# Shaping a minibinder for an N-acetyltransferase domain

The starting design is a 78-residue minibinder with four helices, modelled against an N-acetyltransferase domain-containing protein.

Target: MSHFDMLVKLYELDTNLNCIDKLKEEKVIIRKPIAPEKSVILNWIKGNFAQAWANEAEVAFMNSPKSIFIATKENKLIGFACYDATVLNFFGPTGVCESTRGLGVGKALLKACLVDMKLKGYAYAIIGAVGPAEFYEKAVGAVKIENSWPGAYRDMLK

Starting design: GLSSSMKELLEALKKVLPDLDDAGLEEFAAILQKIIGNFDDATKDEKEAVRDILAAAMDKYEKDSEEYKYFMGWFNAV

This is the structural model for those sequences.
Amino acid sequence: MSHFDMLVKLYELDTNLNCIDKLKEEKVIIRKPIAPEKSVILNWIKGNFAQAWANEAEVAFMNSPKSIFIATKENKLIGFACYDATVLNFFGPTGVCESTRGLGVGKALLKACLVDMKLKGYAYAIIGAVGPAEFYEKAVGAVKIENSWPGAYRDMLK
Amino acid sequence: GLSSSMKELLEALKKVLPDLDDAGLEEFAAILQKIIGNFDDATKDEKEAVRDILAAAMDKYEKDSEEYKYFMGWFNAV
Repeated sequence: MSHFDMLVKLYELDTNLNCIDKLKEEKVIIRKPIAPEKSVILNWIKGNFAQAWANEAEVAFMNSPKSIFIATKENKLIGFACYDATVLNFFGPTGVCESTRGLGVGKALLKACLVDMKLKGYAYAIIGAVGPAEFYEKAVGAVKIENSWPGAYRDMLK
Repeated sequence: GLSSSMKELLEALKKVLPDLDDAGLEEFAAILQKIIGNFDDATKDEKEAVRDILAAAMDKYEKDSEEYKYFMGWFNAV
């Protein structure tokens, strides 16, 4: 499996959030959490994904303003996405619950994070350790960063 | 033509899900390209089929493995 980071030119990013508005028809809400929700969200991430992602999500949760979005359906957590978590300027981690079955929540969470970064004044975003490059290219105009592995993960303790 | 990232995904699926034949892989790729290009062009059943294949691949690995995270990345895209 190839590993690389991707670059998004946020100044070229379309800030249209129709994908988020359309999800409301499926009773899906994309929003930032509030402080009382911390333990519920982090426990959910640990249970559905991994402790490492819960650790990174905690960084995003504790940023001011918060750099995490959640997705809920009928008041149940179904997904999350972070930025400025793993390292500054990076998008990720992000995950969508298997039971959400093809609602496009992952794209909506991606767009929410990148638009928030753009509006904060970021010119660029980095999507780290990409698998689905074609998805990021089509969804947000991402381009490969050549020779970017192991990059920010160099010599990471495990 | 298939992108290099799509070709990599199909090779990874063939390796981990040996019961998925070439015809099944071709159908998976066609649906996934449809989803990526225009989400609403794929039916609910088509989206579910793609997600089920990716979930089956993920189930072969520990959640903290690089392989699990790789397939989860594609799963998040659907």

The binder's helix 4 lies across the target's F49, W53, T94 to E98 and G131 to F135. Helix 3 faces the target's R101, while helices 1 and 2 approach its E134. All structures and binding effects here come from calculation rather than experiment. Swaps are always made in the binder.

## 1. Position 72

M72, in helix 4, rests against the target's F49 and W53. What does M to Q at position 72 do?

Predicted affinity falls sharply, and no reliable binding pose emerges. A polar amide probably suits this aromatic patch less than methionine's flexible, nonpolar chain.

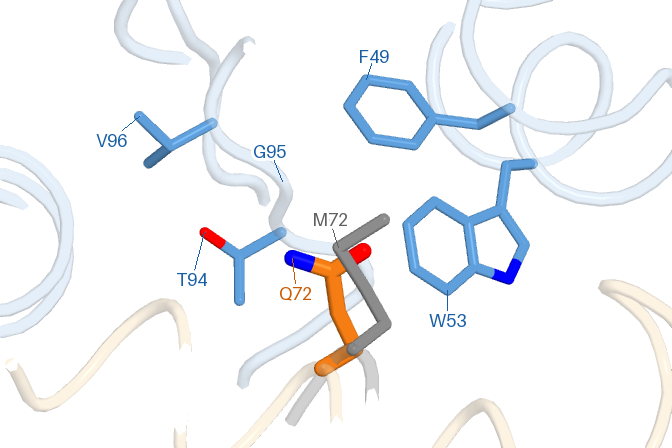
M to Q at position 72 near the target's F49 and W53, with the old side chain gray, the new one orange and target residues blue. Throughout, dashed lines are the polar contacts of just the one model drawn; the text follows the consensus of the predictions, so the two can differ.

## 2. Position 40

The binder's loop residue D40 forms a salt bridge with the target's K22. How does D to P at position 40 fare?

It is predicted to impair binding severely, leaving the pose uncertain. Proline removes the charge and constrains the backbone, and either could be responsible.

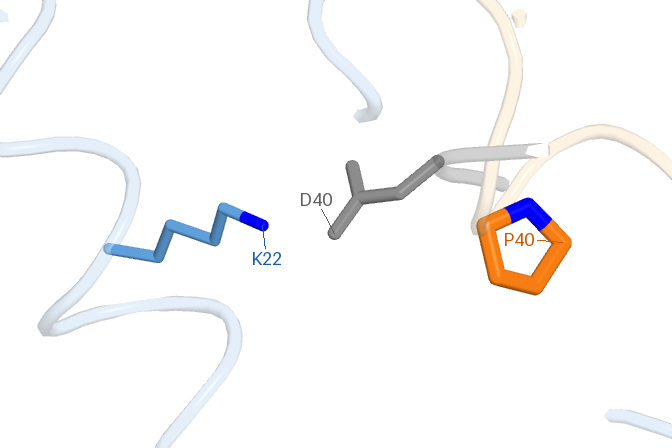
D to P at position 40, overlaid on the earlier pose beside the target's K22.

## 3. Positions 33 and 39

Q33, in helix 2, grazes the target's E134, and the binder's loop residue F39 lies against target residues G102 to G104. What follows from Q to E at position 33 with F to R at position 39?

Predicted affinity rises, and both swaps are kept. R39 hydrogen-bonds to the backbone of the target's G102, which may outweigh placing E33 near the similarly charged E134. Neither swap is tested alone.

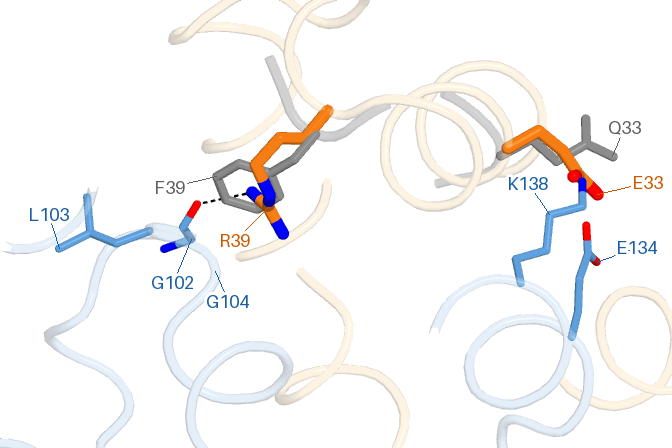
Q to E at position 33 and F to R at position 39, with the target's G102 to G104, E134 and K138.

## 4. Position 74

W74, in helix 4, covers the target's G131 and P132. What happens with W to H at position 74?

The design is predicted to bind more weakly than the best design so far. Histidine keeps these contacts and hydrogen-bonds to the G131 backbone, but its smaller ring probably buries less surface.

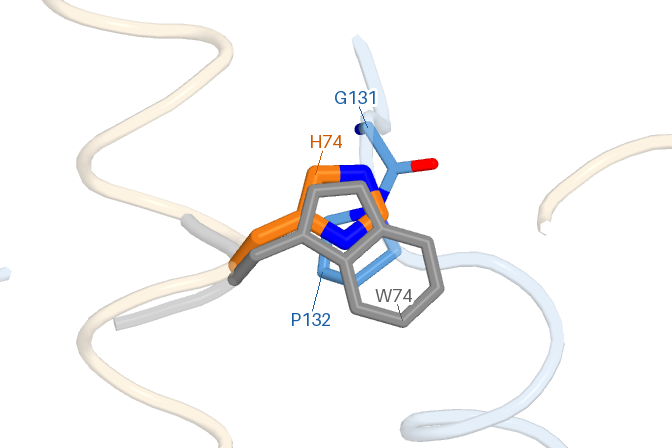
W to H at position 74 beside the target's G131 and P132.

## 5. Position 5

S5, in helix 1, touches the target's A133 and hydrogen-bonds to the backbone of its E134. Does S to A at position 5 matter?

Predicted affinity falls. Alanine only brushes this surface, and the missing hydroxyl, with its hydrogen bond, is the likely cause.

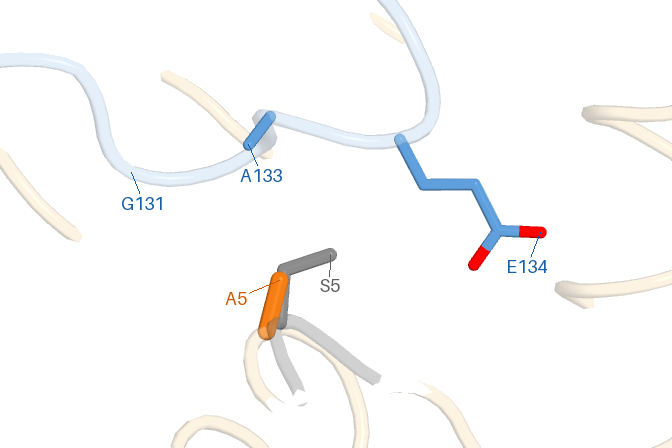
S to A at position 5 near the target's G131, A133 and E134.

## 6. Position 66

E66, in helix 4, makes slight contact with the target's M1 and H3. What comes of E to A at position 66?

Predicted affinity stays about level, and E66 remains. Alanine makes no lasting contact, suggesting that glutamate contributes little.

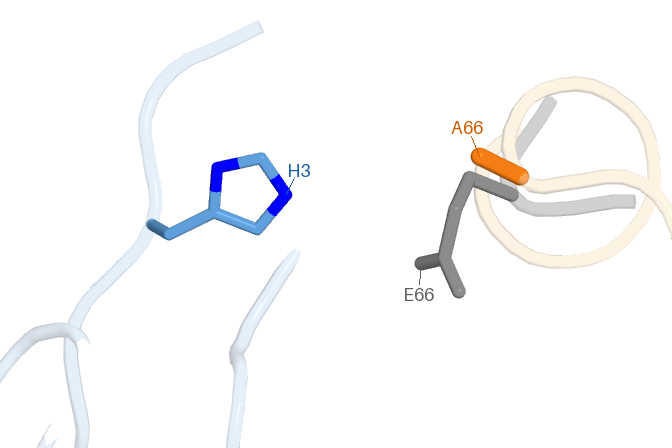
E to A at position 66 near the target's H3.

## 7. Position 70

Y70, in helix 4, sits against the target's M1 and G131. How does Y to I at position 70 compare?

This swap is predicted to impair binding. Isoleucine keeps M1 but loses G131, so spanning the two probably takes a long aromatic side chain.

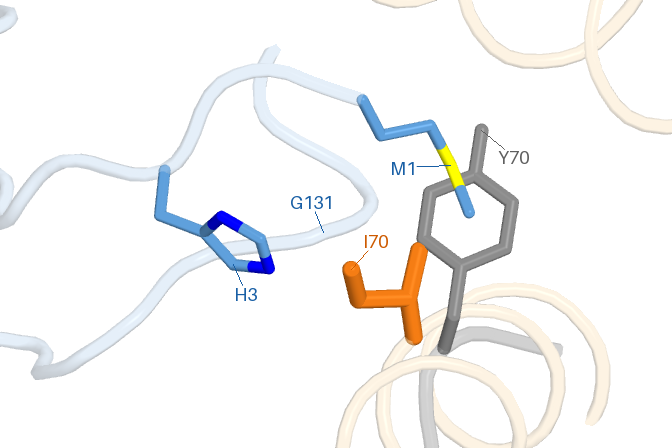
Y to I at position 70 with the target's M1, H3 and G131.

## 8. Positions 47 and 66

K47, in helix 3, skims the target's G102, while E66 skims its M1 and H3. What about K to F at position 47 with E to F at position 66?

Predicted affinity hardly moves, and neither swap is kept. F47 settles against the target's G102, while F66 meets its W149 and Y153 and makes a backbone hydrogen bond to its H3. Why these contacts bring no gain is unclear.

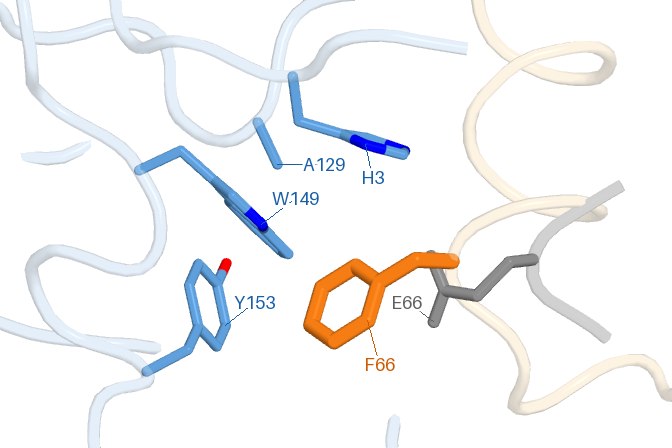
E to F at position 66 with the target's H3, W149 and Y153.

## 9. Position 69

K69, in helix 4, leans on the target's W53. What is the effect of K to A at position 69?

The design is predicted to bind more tightly and becomes the best design so far. Alanine scarcely reaches W53, but the binder's F75 gains contact with the target's V96 and C97. Removing the long, charged chain may let the helix seat better.

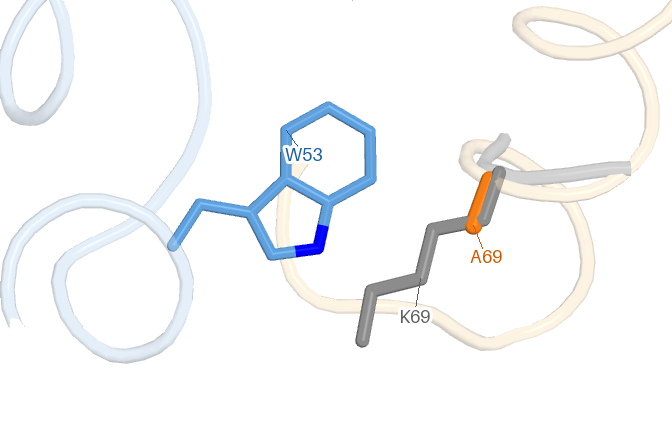
K to A at position 69 beside the target's W53.

## 10. Position 70

Y70 still spans the target's M1 and G131. Where does Y to W at position 70 lead?

Predicted binding is essentially unchanged, so tyrosine stays. Tryptophan holds those contacts, adds the target's H3 and hydrogen-bonds to the backbone of its S2. Either aromatic ring seems sufficient.

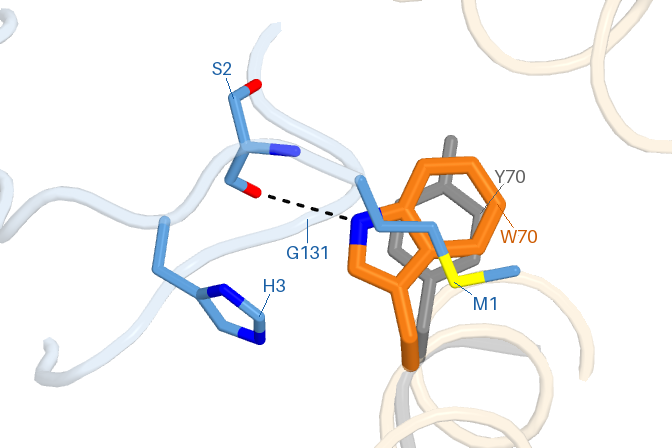
Y to W at position 70 with the target's M1, S2, H3 and G131.

## 11. Positions 72 and 74

M72 now touches the target's F49, W53 and G95, and W74 its G131 and P132. How do M to Q at position 72 and W to H at position 74 behave together?

Predicted affinity falls steeply, consistent with each swap's earlier result. Q72 loses G95 but hydrogen-bonds to the target's V96 backbone, and otherwise both residues keep their partners. The polar bond apparently cannot replace nonpolar bulk.

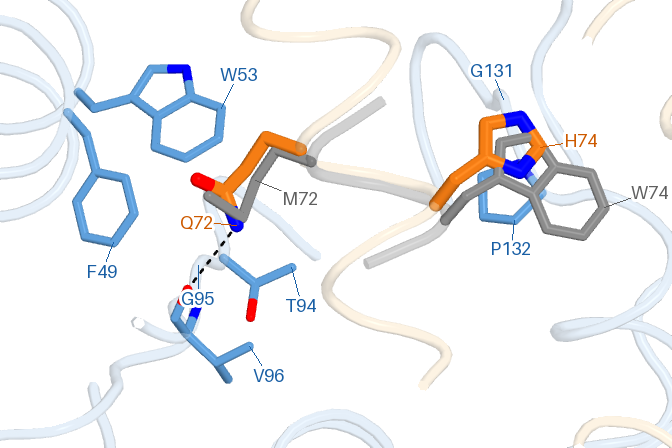
M to Q at position 72 and W to H at position 74, with the target's F49, W53, V96, G131 and P132.

## 12. Position 44

K44, in helix 3, lies near the target's R101, also positive. What does K to Q at position 44 bring?

It is predicted to improve binding and is carried forward. Glutamine hydrogen-bonds to the R101 backbone, and the binder's R51 gains a bond to the target's C97 backbone. Relief of charge repulsion probably contributes.

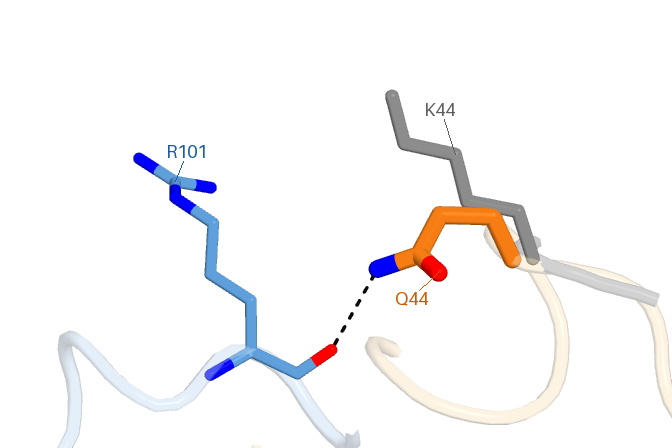
K to Q at position 44 beside the target's R101.

## 13. Positions 3 and 72

The binder's loop residue S3 hydrogen-bonds to the target's E134, and M72 rests on its F49 and W53. What results from S to N at position 3 with M to F at position 72?

The design is predicted to bind far more weakly. F72 keeps its aromatic partners, but N3 has no stable contact, and the binder's S5 loses its hold too. Either the lost serine bonds or the rigid ring could be responsible.

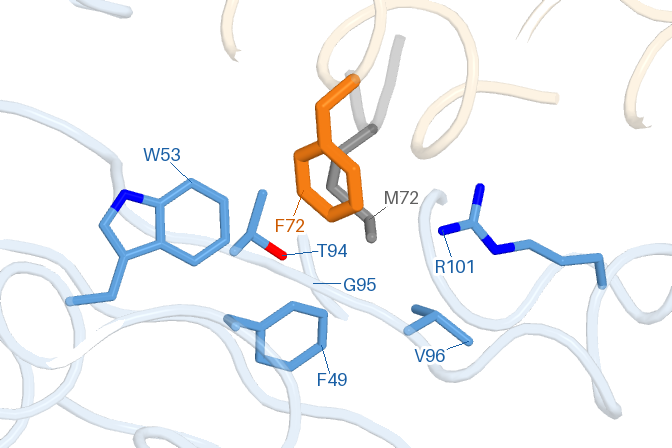
M to F at position 72 with the target's F49, W53 and T94 to V96.

## 14. Position 36

I36, in helix 2, nestles against the target's E134, F135 and K138. Does I to V at position 36 make a difference?

Predicted affinity falls. Valine keeps E134 and K138 but misses F135, and its shorter chain probably fills the space less well.

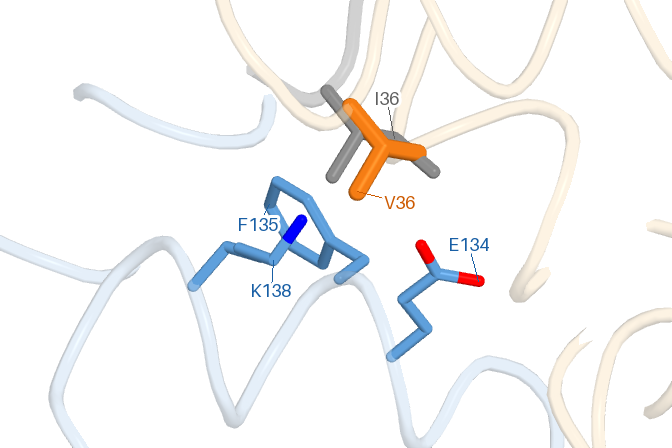
I to V at position 36 with the target's E134, F135 and K138.

## 15. Positions 5 and 44

S5 hydrogen-bonds to the target's E134 backbone and touches its A133, while Q44 bonds to its R101 backbone. What happens with S to R at position 5 and Q to E at position 44?

The pair is predicted to impair binding greatly, with no dependable pose. Arginine may be too large for serine's place, but its effect cannot be separated from glutamate's.

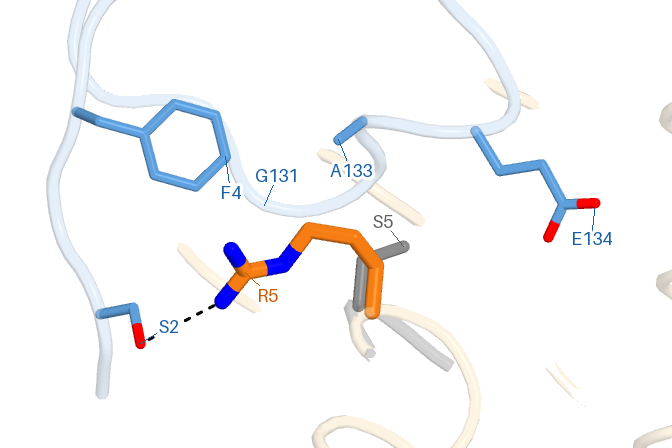
S to R at position 5 near the target's G131, A133 and E134.

## 16. Positions 36 and 44

I36 contacts the target's E134, F135 and K138, and Q44 its R101 backbone. How does I to S at position 36 fare with Q to H at position 44?

Predicted affinity falls a long way. S36 hydrogen-bonds to E134 and touches F135, but H44 finds no lasting partner and the binder's S5 loses its contacts. Reduced nonpolar bulk and lost backbone bonds may both matter.

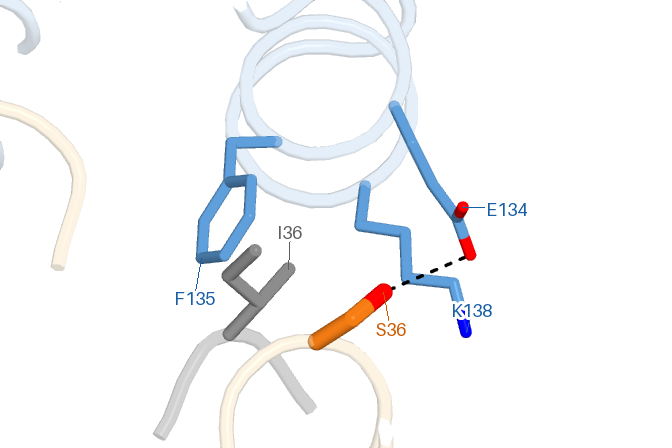
I to S at position 36 with the target's E134, F135 and K138.

## 17. Positions 48 and 76

E48, in helix 3, forms a salt bridge with the target's R101. N76, in helix 4, touches the target's G95 and hydrogen-bonds to its T94 and V96 backbones. What follows from E to D at position 48 with N to T at position 76?

The design is predicted to bind more tightly, and both swaps are kept. D48 preserves the salt bridge, while T76 gives up the hydrogen bonds and fits against G95 and V96. The binder's Q44 and M72 gain packing, though its I36 leaves the target's F135. A snugger fit is plausible, but neither swap can be credited alone.

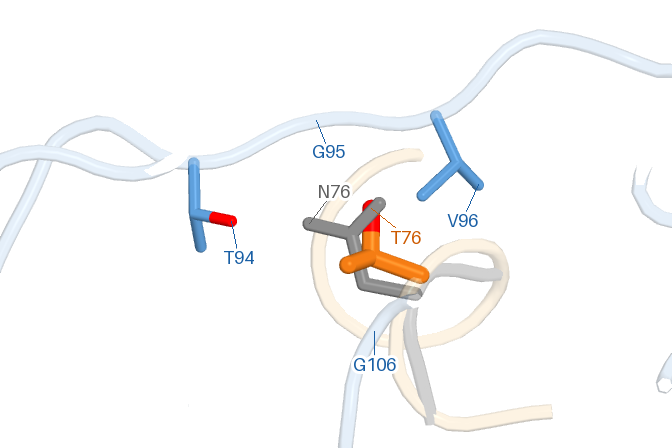
N to T at position 76 with the target's T94 to V96 and G106.

## 18. Position 36

I36 now touches the target's E134 and K138. What does I to L at position 36 do?

Predicted affinity holds about steady, and isoleucine stays. Leucine trades K138 for F135, and the binder's E33 forms a salt bridge with K138. Nonpolar size seems to matter more than the exact partners.

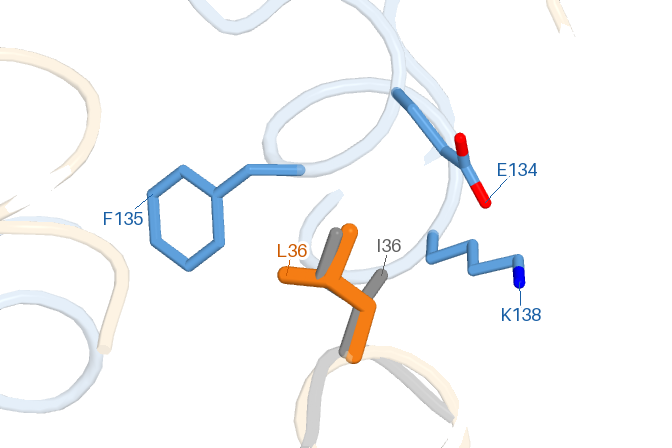
I to L at position 36 with the target's E134, F135 and K138.

## What this target wants

The best design overall is design 17, predicted to bind far more tightly than the start. It carries E33, R39, Q44, D48, A69 and T76.

Final design: GLSSSMKELLEALKKVLPDLDDAGLEEFAAILEKIIGNRDDATQDEKDAVRDILAAAMDKYEKDSEEYAYFMGWFTAV

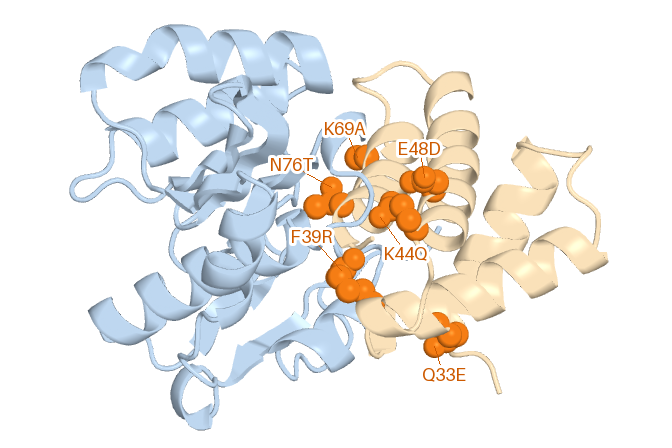
The final complex, with the target pale blue, the binder pale orange and changed side chains as orange spheres.

The predictions favor substantial nonpolar side chains on helix 4: methionine at 72 against the target's F49 and W53, tryptophan at 74 over its G131 and P132, and tyrosine or tryptophan at 70. Position 69 does better with alanine than lysine, and position 36 suits isoleucine or leucine.

Among polar contacts, they favor serine at 5 by the target's E134, aspartate at 40 by its K22, and neutral glutamine at 44 by its R101. The pairs E33 with R39 and D48 with T76 are favored too, though their individual contributions are unknown.

The predictions argue against shrinking 36, 70 or 74, glutamine at 72, proline at 40, losing the hydroxyl at 5 and lysine at 44. Extra contacts around positions 47 and 66 bring no predicted gain.